Mutations in a minibinder against a four helix bundle protein

The target is a four helix bundle protein from the Parcubacteria group.

Target sequence: MGYKDYKRGNYGSAAGAGQTRHWGGKFGSGTFTPKKPVRSFRDLEVYQKTLECSVLIDKDILPALEKVKDSRIEELSKNAMAIPLYISEGHSLRFADFGLALGYIEKALSGCNRMSVYLDHIKGTYGDKVKVDLIEDLINRYTVVRGKIFRLEQSWKKFMNQDKENKK

Starting binder sequence: MSKEELLRKMKQSAIAARQYISNYYDHVFDDDDVDPEEKAAVDKQWPLRVRLLQLIRAVENDEISLEDAAAEYARIIAEMQRVSD

Predicted structure:
């Protein structure tokens, strides 16, 4: 994870100088420039945790089942990867198109539920070929992270409601 | 400065304030994640952003002169910057 190595430059903030050209002048931005940088989707715990699960599935589950011809194994891997993709897409859109962003987050929530179902099925069908403890750990991880994705969705809804209120 | 330029700057600042507030709330999931000083700063930003959105609406609807809007915008931005420090 490389978020600690990335730093946006301090960008022309003129607050506190008391000069009128800080307001819209060529030496200052004339906009709010917080000291803390805006974080990327890579800093989201829910992105990190769901990506970790996808990696574990591809590294530890898929190889154990490589000789099994069952399309649900490919679907498991595809669903696992789709979740962090939905989170990243939703996060990127949360200021430009709130409805679409929420749609992506709802797909991530649904994806976590689908992962639990797929993992339950793999445990029941191929429990002699996979580490059942790993399957149960993954189910728990998806259950926990789904709760955190839900809280993220609630946070974004607060901003949507605030913006709608001020448009009246 | 033109109405269009003032609106562009105000809207940029509303987005930046939203990003600042979102960065806090997107990453706080339980009591162990709470930094009381950061929470206090973020909570002061909410009403300032509301003031800014209201000012944007007033400028869009020609309910305030550009001179008065620019002065109010400068006050809002100064306070936003102060409380984020």
């Amino acid at each position: 994870m490389g978020y600690k190595d990335y730093k946006r430059g301090n960008y022309g903030s003129a607050a506190g100088a008391g000069q009128t050209r800080h307001w819209g002048g060529k030496f200052g931005s004339g906009t709010f420039t917080p000291k803390k940088p805006v974080r990327s989707f890579r800093d989201l715990e829910v992105y990190q945790k769901t990506l970790e699960c996808s990696v574990l599935i591809d590294k530890d589950i898929l190889p154990a089942l490589e000789k099994v011809k069952d399309s649900r194994i490919e679907e498991l891997s595809k669903n696992a990867m789709a979740i962090p993709l939905y989170i990243s897409e939703g996060h990127s859109l949360r200021f430009a198109d709130f409805g679409l962003a929420l749609g992506y987050i709802e797909k991530a929530l649904s994806g976590c539920n689908r992962m639990s179902v797929y993992l339950d099925h793999i445990k029941g069908t191929y429990g002699d070929k996979v580490k059942v403890d790993l399957i149960e750990d993954l189910i728990n991880r998806y259950t926990v992270v789904r709760g955190k994705i839900f809280r993220l969705e609630q946070s974004w809804k607060k901003f949507m409601n605030q913006d709608k209120e001020n448009k009246k | 400065m033109s109405k269009e330029e003032l609106l562009r700057k105000m809207k940029q600042s509303a987005i930046a304030a939203r990003q600042y507030i979102s960065n806090y709330y997107d990453h706080v999931f339980d009591d162990d994640d709470v930094d009381p000083e950061e929470k206090a700063a973020v909570d002061k930003q909410w009403p300032l952003r509301v003031r800014l959105l209201q000012l944007i609406r007033a400028v869009e609807n020609d309910e305030i002169s550009l001179e008065d809007a620019a002065a109010e915008y400068a006050r809002i931005i100064a306070e936003m910057q102060r409380v984020s420090d």

Every structure and every effect on binding described here comes from computational prediction, and none has been measured.

1. The first step makes the mutation I77V in helix 3 of the binder, where I77 rests against target F32. The variant ranks far better than the starting design and becomes the parent sequence. V77 only grazes target G30, T31 and F32. Elsewhere, binder Y25 gains contacts with target S155, K158 and F159, while binder R18 loses its salt bridge to target D163. Removing one carbon may let the binder settle differently against the target's helix.

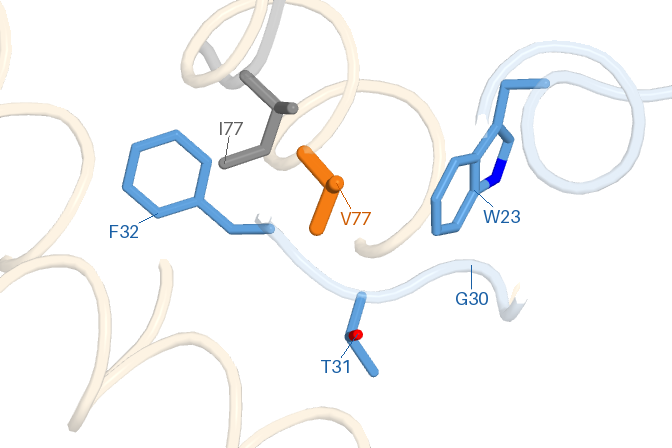
Binder mutation I77V beside target W23, G30, T31 and F32, with the old side chain gray, the new one orange and target residues blue. Only one of the repeated predictions is pictured each time, with dashes for its possible hydrogen bonds; some don't hold up in repeat predictions, and the text doesn't count them.

2. S22G removes a helix 1 side chain that hydrogen bonds to target R94 and lies against target F159. The design ranks better, and the mutation is carried forward. Glycine makes only faint contact with target F95 and F159, but binder R18 recovers its salt bridge to target D163 and bonds to the backbone of F95. The vacated space probably allows a fit that outweighs the lost hydrogen bond and glycine's usual cost in a helix.

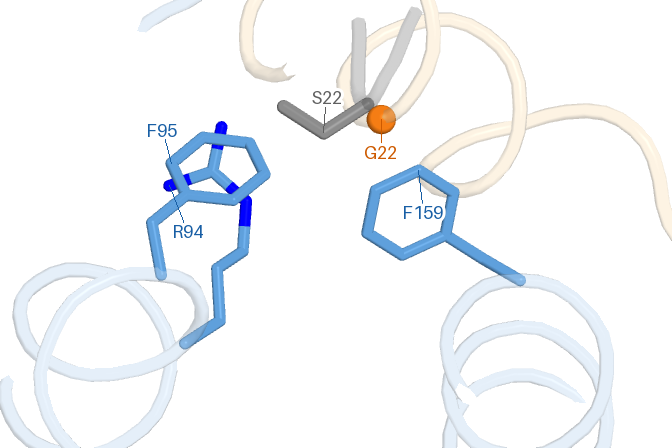
Binder mutation S22G with target R94, F95 and F159.

3. In helix 2, W46Y replaces a tryptophan that spans target F159, Q162, D163 and N166. The result ranks far worse than the parent sequence, so W46 stays. Tyrosine offers a hydrogen bond to N166 in place of all that packing, and binder Y25 loses touch with target K158. The broad indole ring seems to cover this helical surface in a way the smaller ring cannot.

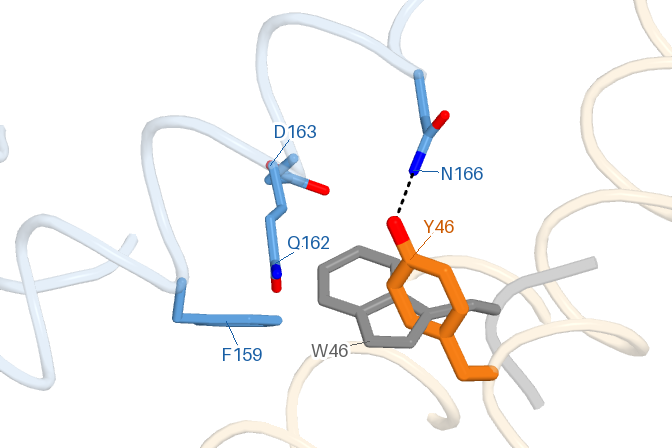
Binder mutation W46Y facing target F159, Q162, D163 and N166.

4. This step pairs K9M with Y25N, both in helix 1. K9 touches target T31, while Y25 lies across target S155, K158 and F159 and bonds to S155 through its own backbone. The pair ranks far worse and is dropped. M9 still meets target T31 and adds G30, whereas N25 keeps only the backbone bond. Lost aromatic packing is the likelier cause, although the two mutations are not separated here.

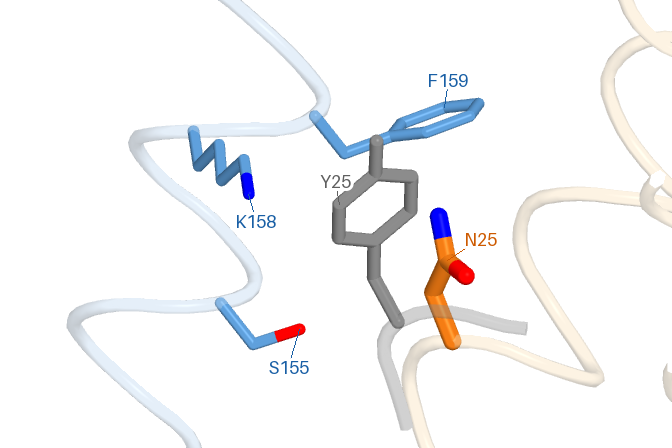
Binder mutation Y25N with target S155, K158 and F159.

5. R18Y alters the helix 1 arginine that forms a salt bridge with target D163 and bonds to the backbone of target F95, close to the like charge of target K167. It ranks worse, leaving the parent sequence unchanged. Y18 packs against F95, F159 and D163 of the target and hydrogen bonds to D163. These neutral contacts apparently do not make up for the charge pair and the backbone bond.

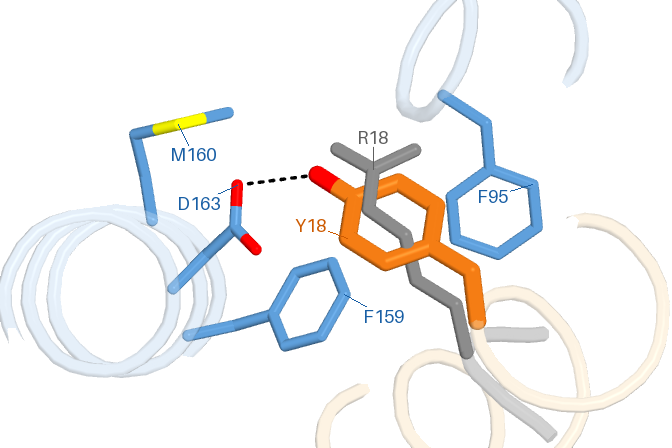
Binder mutation R18Y among target F95, F159, M160 and D163.

6. D30Y and Y73R are made together. D30, in the loop after helix 1, forms a salt bridge with target R151, and Y73 in helix 3 bonds to the backbone of target G30. This variant ranks worse and is set aside. Y30 lies against target V46 and K148, R73 preserves the bond to G30, and the binder shifts on the target. The lost salt bridge or the shift could be responsible, and neither mutation can be singled out.

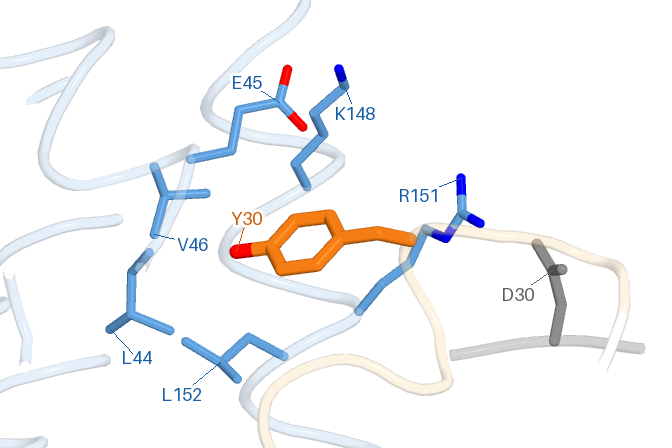
Binder mutation D30Y near target L44, E45, V46, K148, R151 and L152, with the old binder laid onto the new pose.

7. F29P changes a binder loop residue whose ring contacts target R151, L152 and S155. The ranking is about the same, and the parent sequence keeps F29. Proline just brushes R151, while binder N23 gains a hydrogen bond to the backbone of target R39. Either the ring contributes little, or the new bond and a stiffer loop offset its loss.

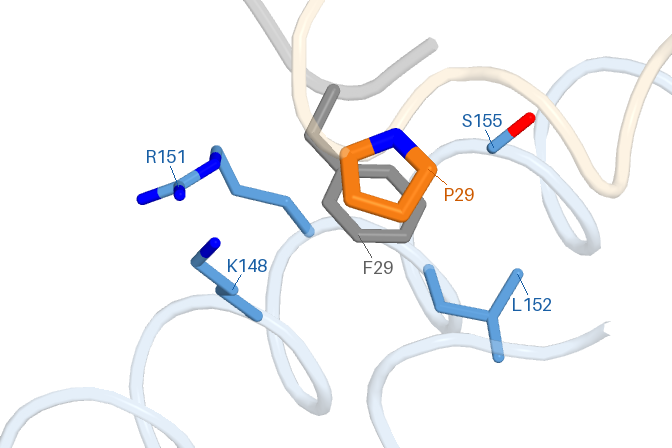
Binder mutation F29P beside target K148, R151, L152 and S155.

8. In the same loop, H27Y replaces a histidine that both leans on target R39 and hydrogen bonds to it. The variant ranks roughly level with the parent sequence and is not adopted. Y27 lacks the hydrogen bond but packs against target R39, D43 and L44. Wider contact from another ring plausibly balances the missing bond.

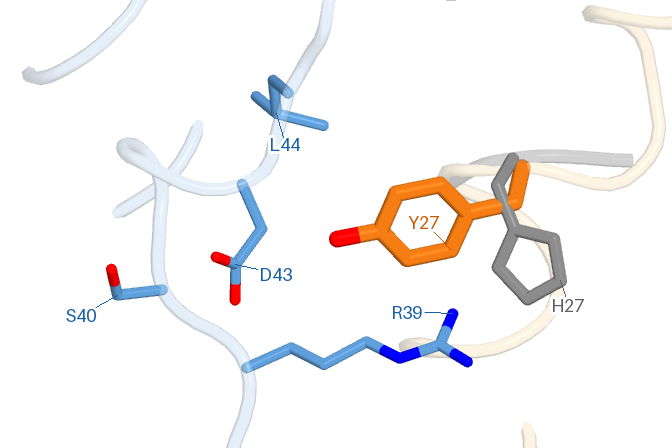
Binder mutation H27Y with target R39, S40, D43 and L44.

9. R18T in helix 1 is combined with F29D in the loop. R18 holds target D163 and the backbone of F95, and F29 covers target R151, L152 and S155. Together they rank worse, and neither is kept. T18 reaches only F95, while D29 trades packing for a salt bridge with R151. Since position 29 tolerates proline and position 18 fares poorly with tyrosine, suspicion falls on the loss of arginine, though aspartate may carry its own cost.

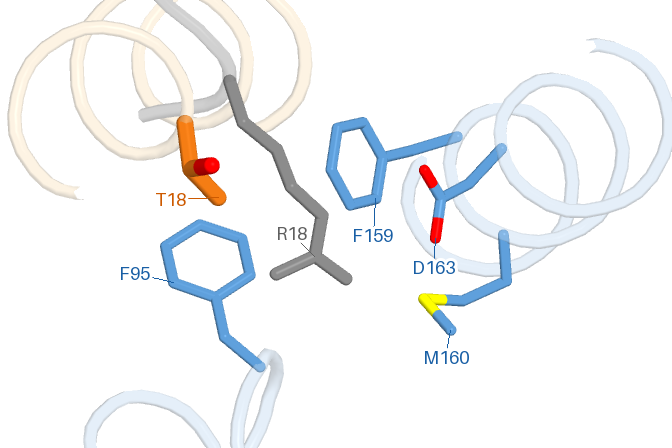
Binder mutation R18T with target F95, F159, M160 and D163.

10. S13I and A16F change two helix 1 residues facing target F32: S13 bonds to its backbone and A16 lightly touches it. The double mutant ranks far worse and is discarded. I13 packs against F32 without the hydrogen bond, F16 reaches target W23, and the binder moves, parting its K9 from target T31. Added bulk and the loss of a polar anchor may both disturb the fit against this target loop.

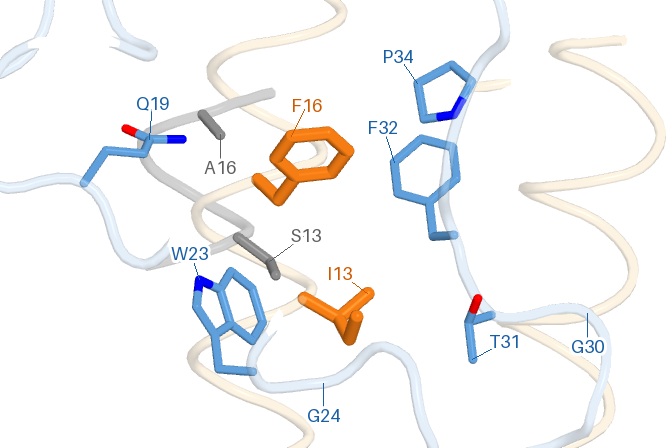
Binder mutations S13I and A16F with target Q19, W23, G24, G30, T31, F32 and P34.

11. A17Y replaces a helix 1 alanine that sits against target F32. It ranks far worse, and alanine is retained. Y17 still contacts F32, but the binder is displaced: its I21 leaves target F159, and its R18 loses the bond to the backbone of target F95. There seems to be too little room for a large ring here, and new contacts from binder Y24 to target K36 and P37 do not compensate.

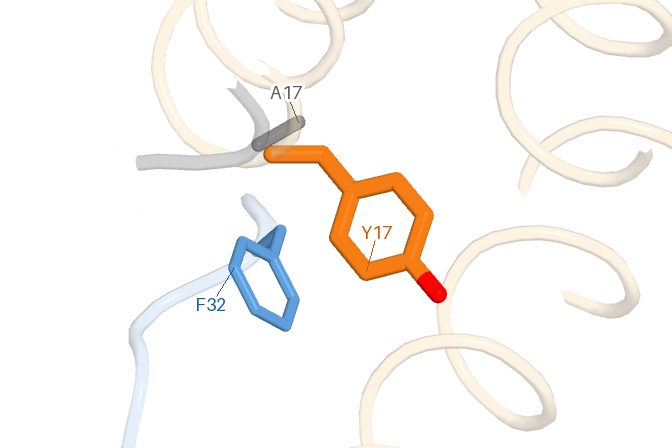
Binder mutation A17Y against target F32.

12. Y25F removes the hydroxyl from the helix 1 tyrosine lying over target S155, K158 and F159. The design ranks worse, so Y25 remains. F25 keeps the backbone bond to S155 and the packing with K158 and F159, but no longer packs against S155. The hydroxyl has no evident hydrogen bond to the target, so the contacts explain the preference only in part.

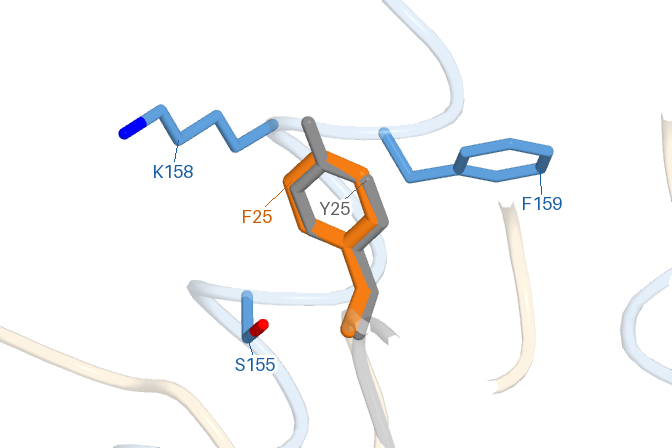
Binder mutation Y25F over target S155, K158 and F159.

13. Q19I and N23S lie one turn apart in helix 1. Q19 contacts target F95, while N23 rests on target R39 and hydrogen bonds to target R94. The pair ranks better, and both mutations enter the parent sequence. I19 packs against target V38 as well as F95, and S23 only skims V38, R94 and F95. A branched nonpolar side chain likely suits this hydrophobic patch, with serine perhaps making room, but their separate contributions are unknown.

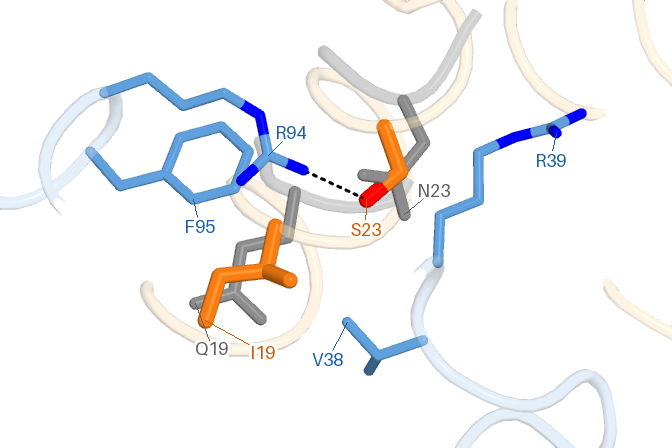
Binder mutations Q19I and N23S with target V38, R39, R94 and F95.

14. This step joins I19V in helix 1 to V28W in the loop. I19 contacts target V38 and F95, and V28 scarcely reaches target R151. The combination ranks worse and is not carried forward. V19 keeps both partners, while W28 makes only glancing contact with target S155. The contacts give no clear cause; valine may fill the patch less fully, or the tryptophan may be left largely exposed.

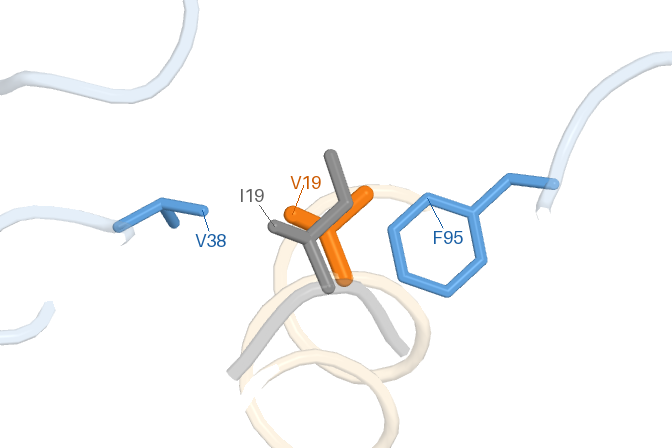
Binder mutation I19V beside target V38 and F95.

15. H27S shortens the loop residue that packs against target R39 and hydrogen bonds to it. The variant ranks worse, and the parent sequence stands. Serine keeps a hydrogen bond but loses the packing, the reverse of tyrosine in step 8. Taken together, the two steps suggest that a ring against R39 matters more than the bond.

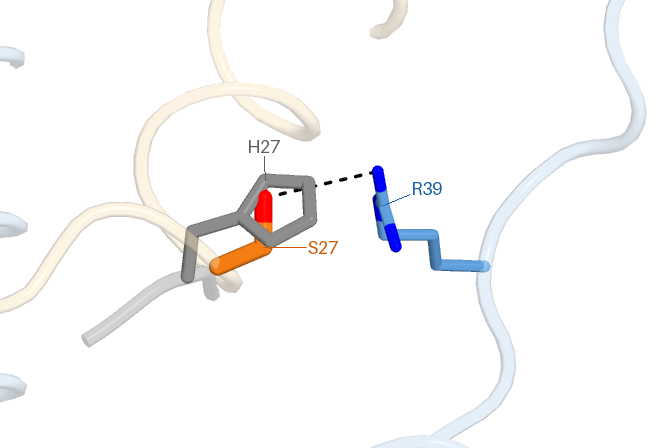
Binder mutation H27S next to target R39.

16. Y25Q in helix 1 accompanies R57K in helix 2. Y25 covers target S155, K158 and F159, and R57 bonds to the backbone of target K167. The design ranks far worse, and both mutations are dropped. Q25 retains the backbone bond to S155 but packs only against F159, K57 exchanges its hydrogen bond for contact with target K168, and the binder shifts. The result agrees with a preference for tyrosine at position 25, although R57K may share the blame.

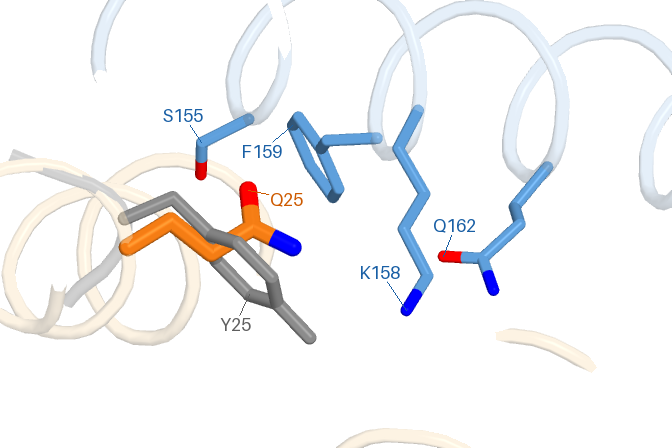
Binder mutation Y25Q with target S155, K158, F159 and Q162.

The best design is the parent sequence reached in step 13, carrying Q19I, S22G, N23S and I77V. It ranks far better than the starting design, and its interface is predicted with confidence.

Final binder sequence: MSKEELLRKMKQSAIAARIYIGSYYDHVFDDDDVDPEEKAAVDKQWPLRVRLLQLIRAVENDEISLEDAAAEYARIVAEMQRVSD

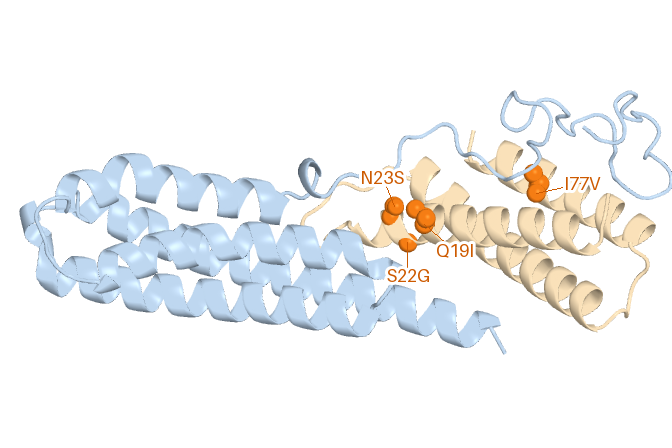
The whole final complex, with the target pale blue, the binder pale orange and the side chains that differ from the start as orange spheres.

Around the target loop bearing F32, the predictions favor compact binder side chains: alanine over tyrosine at position 17, and valine over isoleucine at 77. They also favor keeping S13, with its bond to the target backbone, and A16, although these two are tested only together. Adding bulk to this part of helix 1 displaces the modelled binder and is best avoided.

Along the target helix from S155 to N166, the predictions favor broad aromatic side chains and a complementary charge. Binder Y25 and W46 supply the packing around target F159, and binder R18 pairs with target D163. Every variant that replaces one of these three ranks worse, even when the exchange is as conservative as Y25F or W46Y.

Near target V38, R39 and F95, the preferred binder has glycine at position 22, isoleucine at 19 together with serine at 23, and a ring such as histidine or tyrosine at 27. Further along the binder loop, position 29 can exchange its ring for proline with little effect. Overall, predicted binding is best when small residues leave room for the target's phenylalanines while large aromatic ones cover its helix.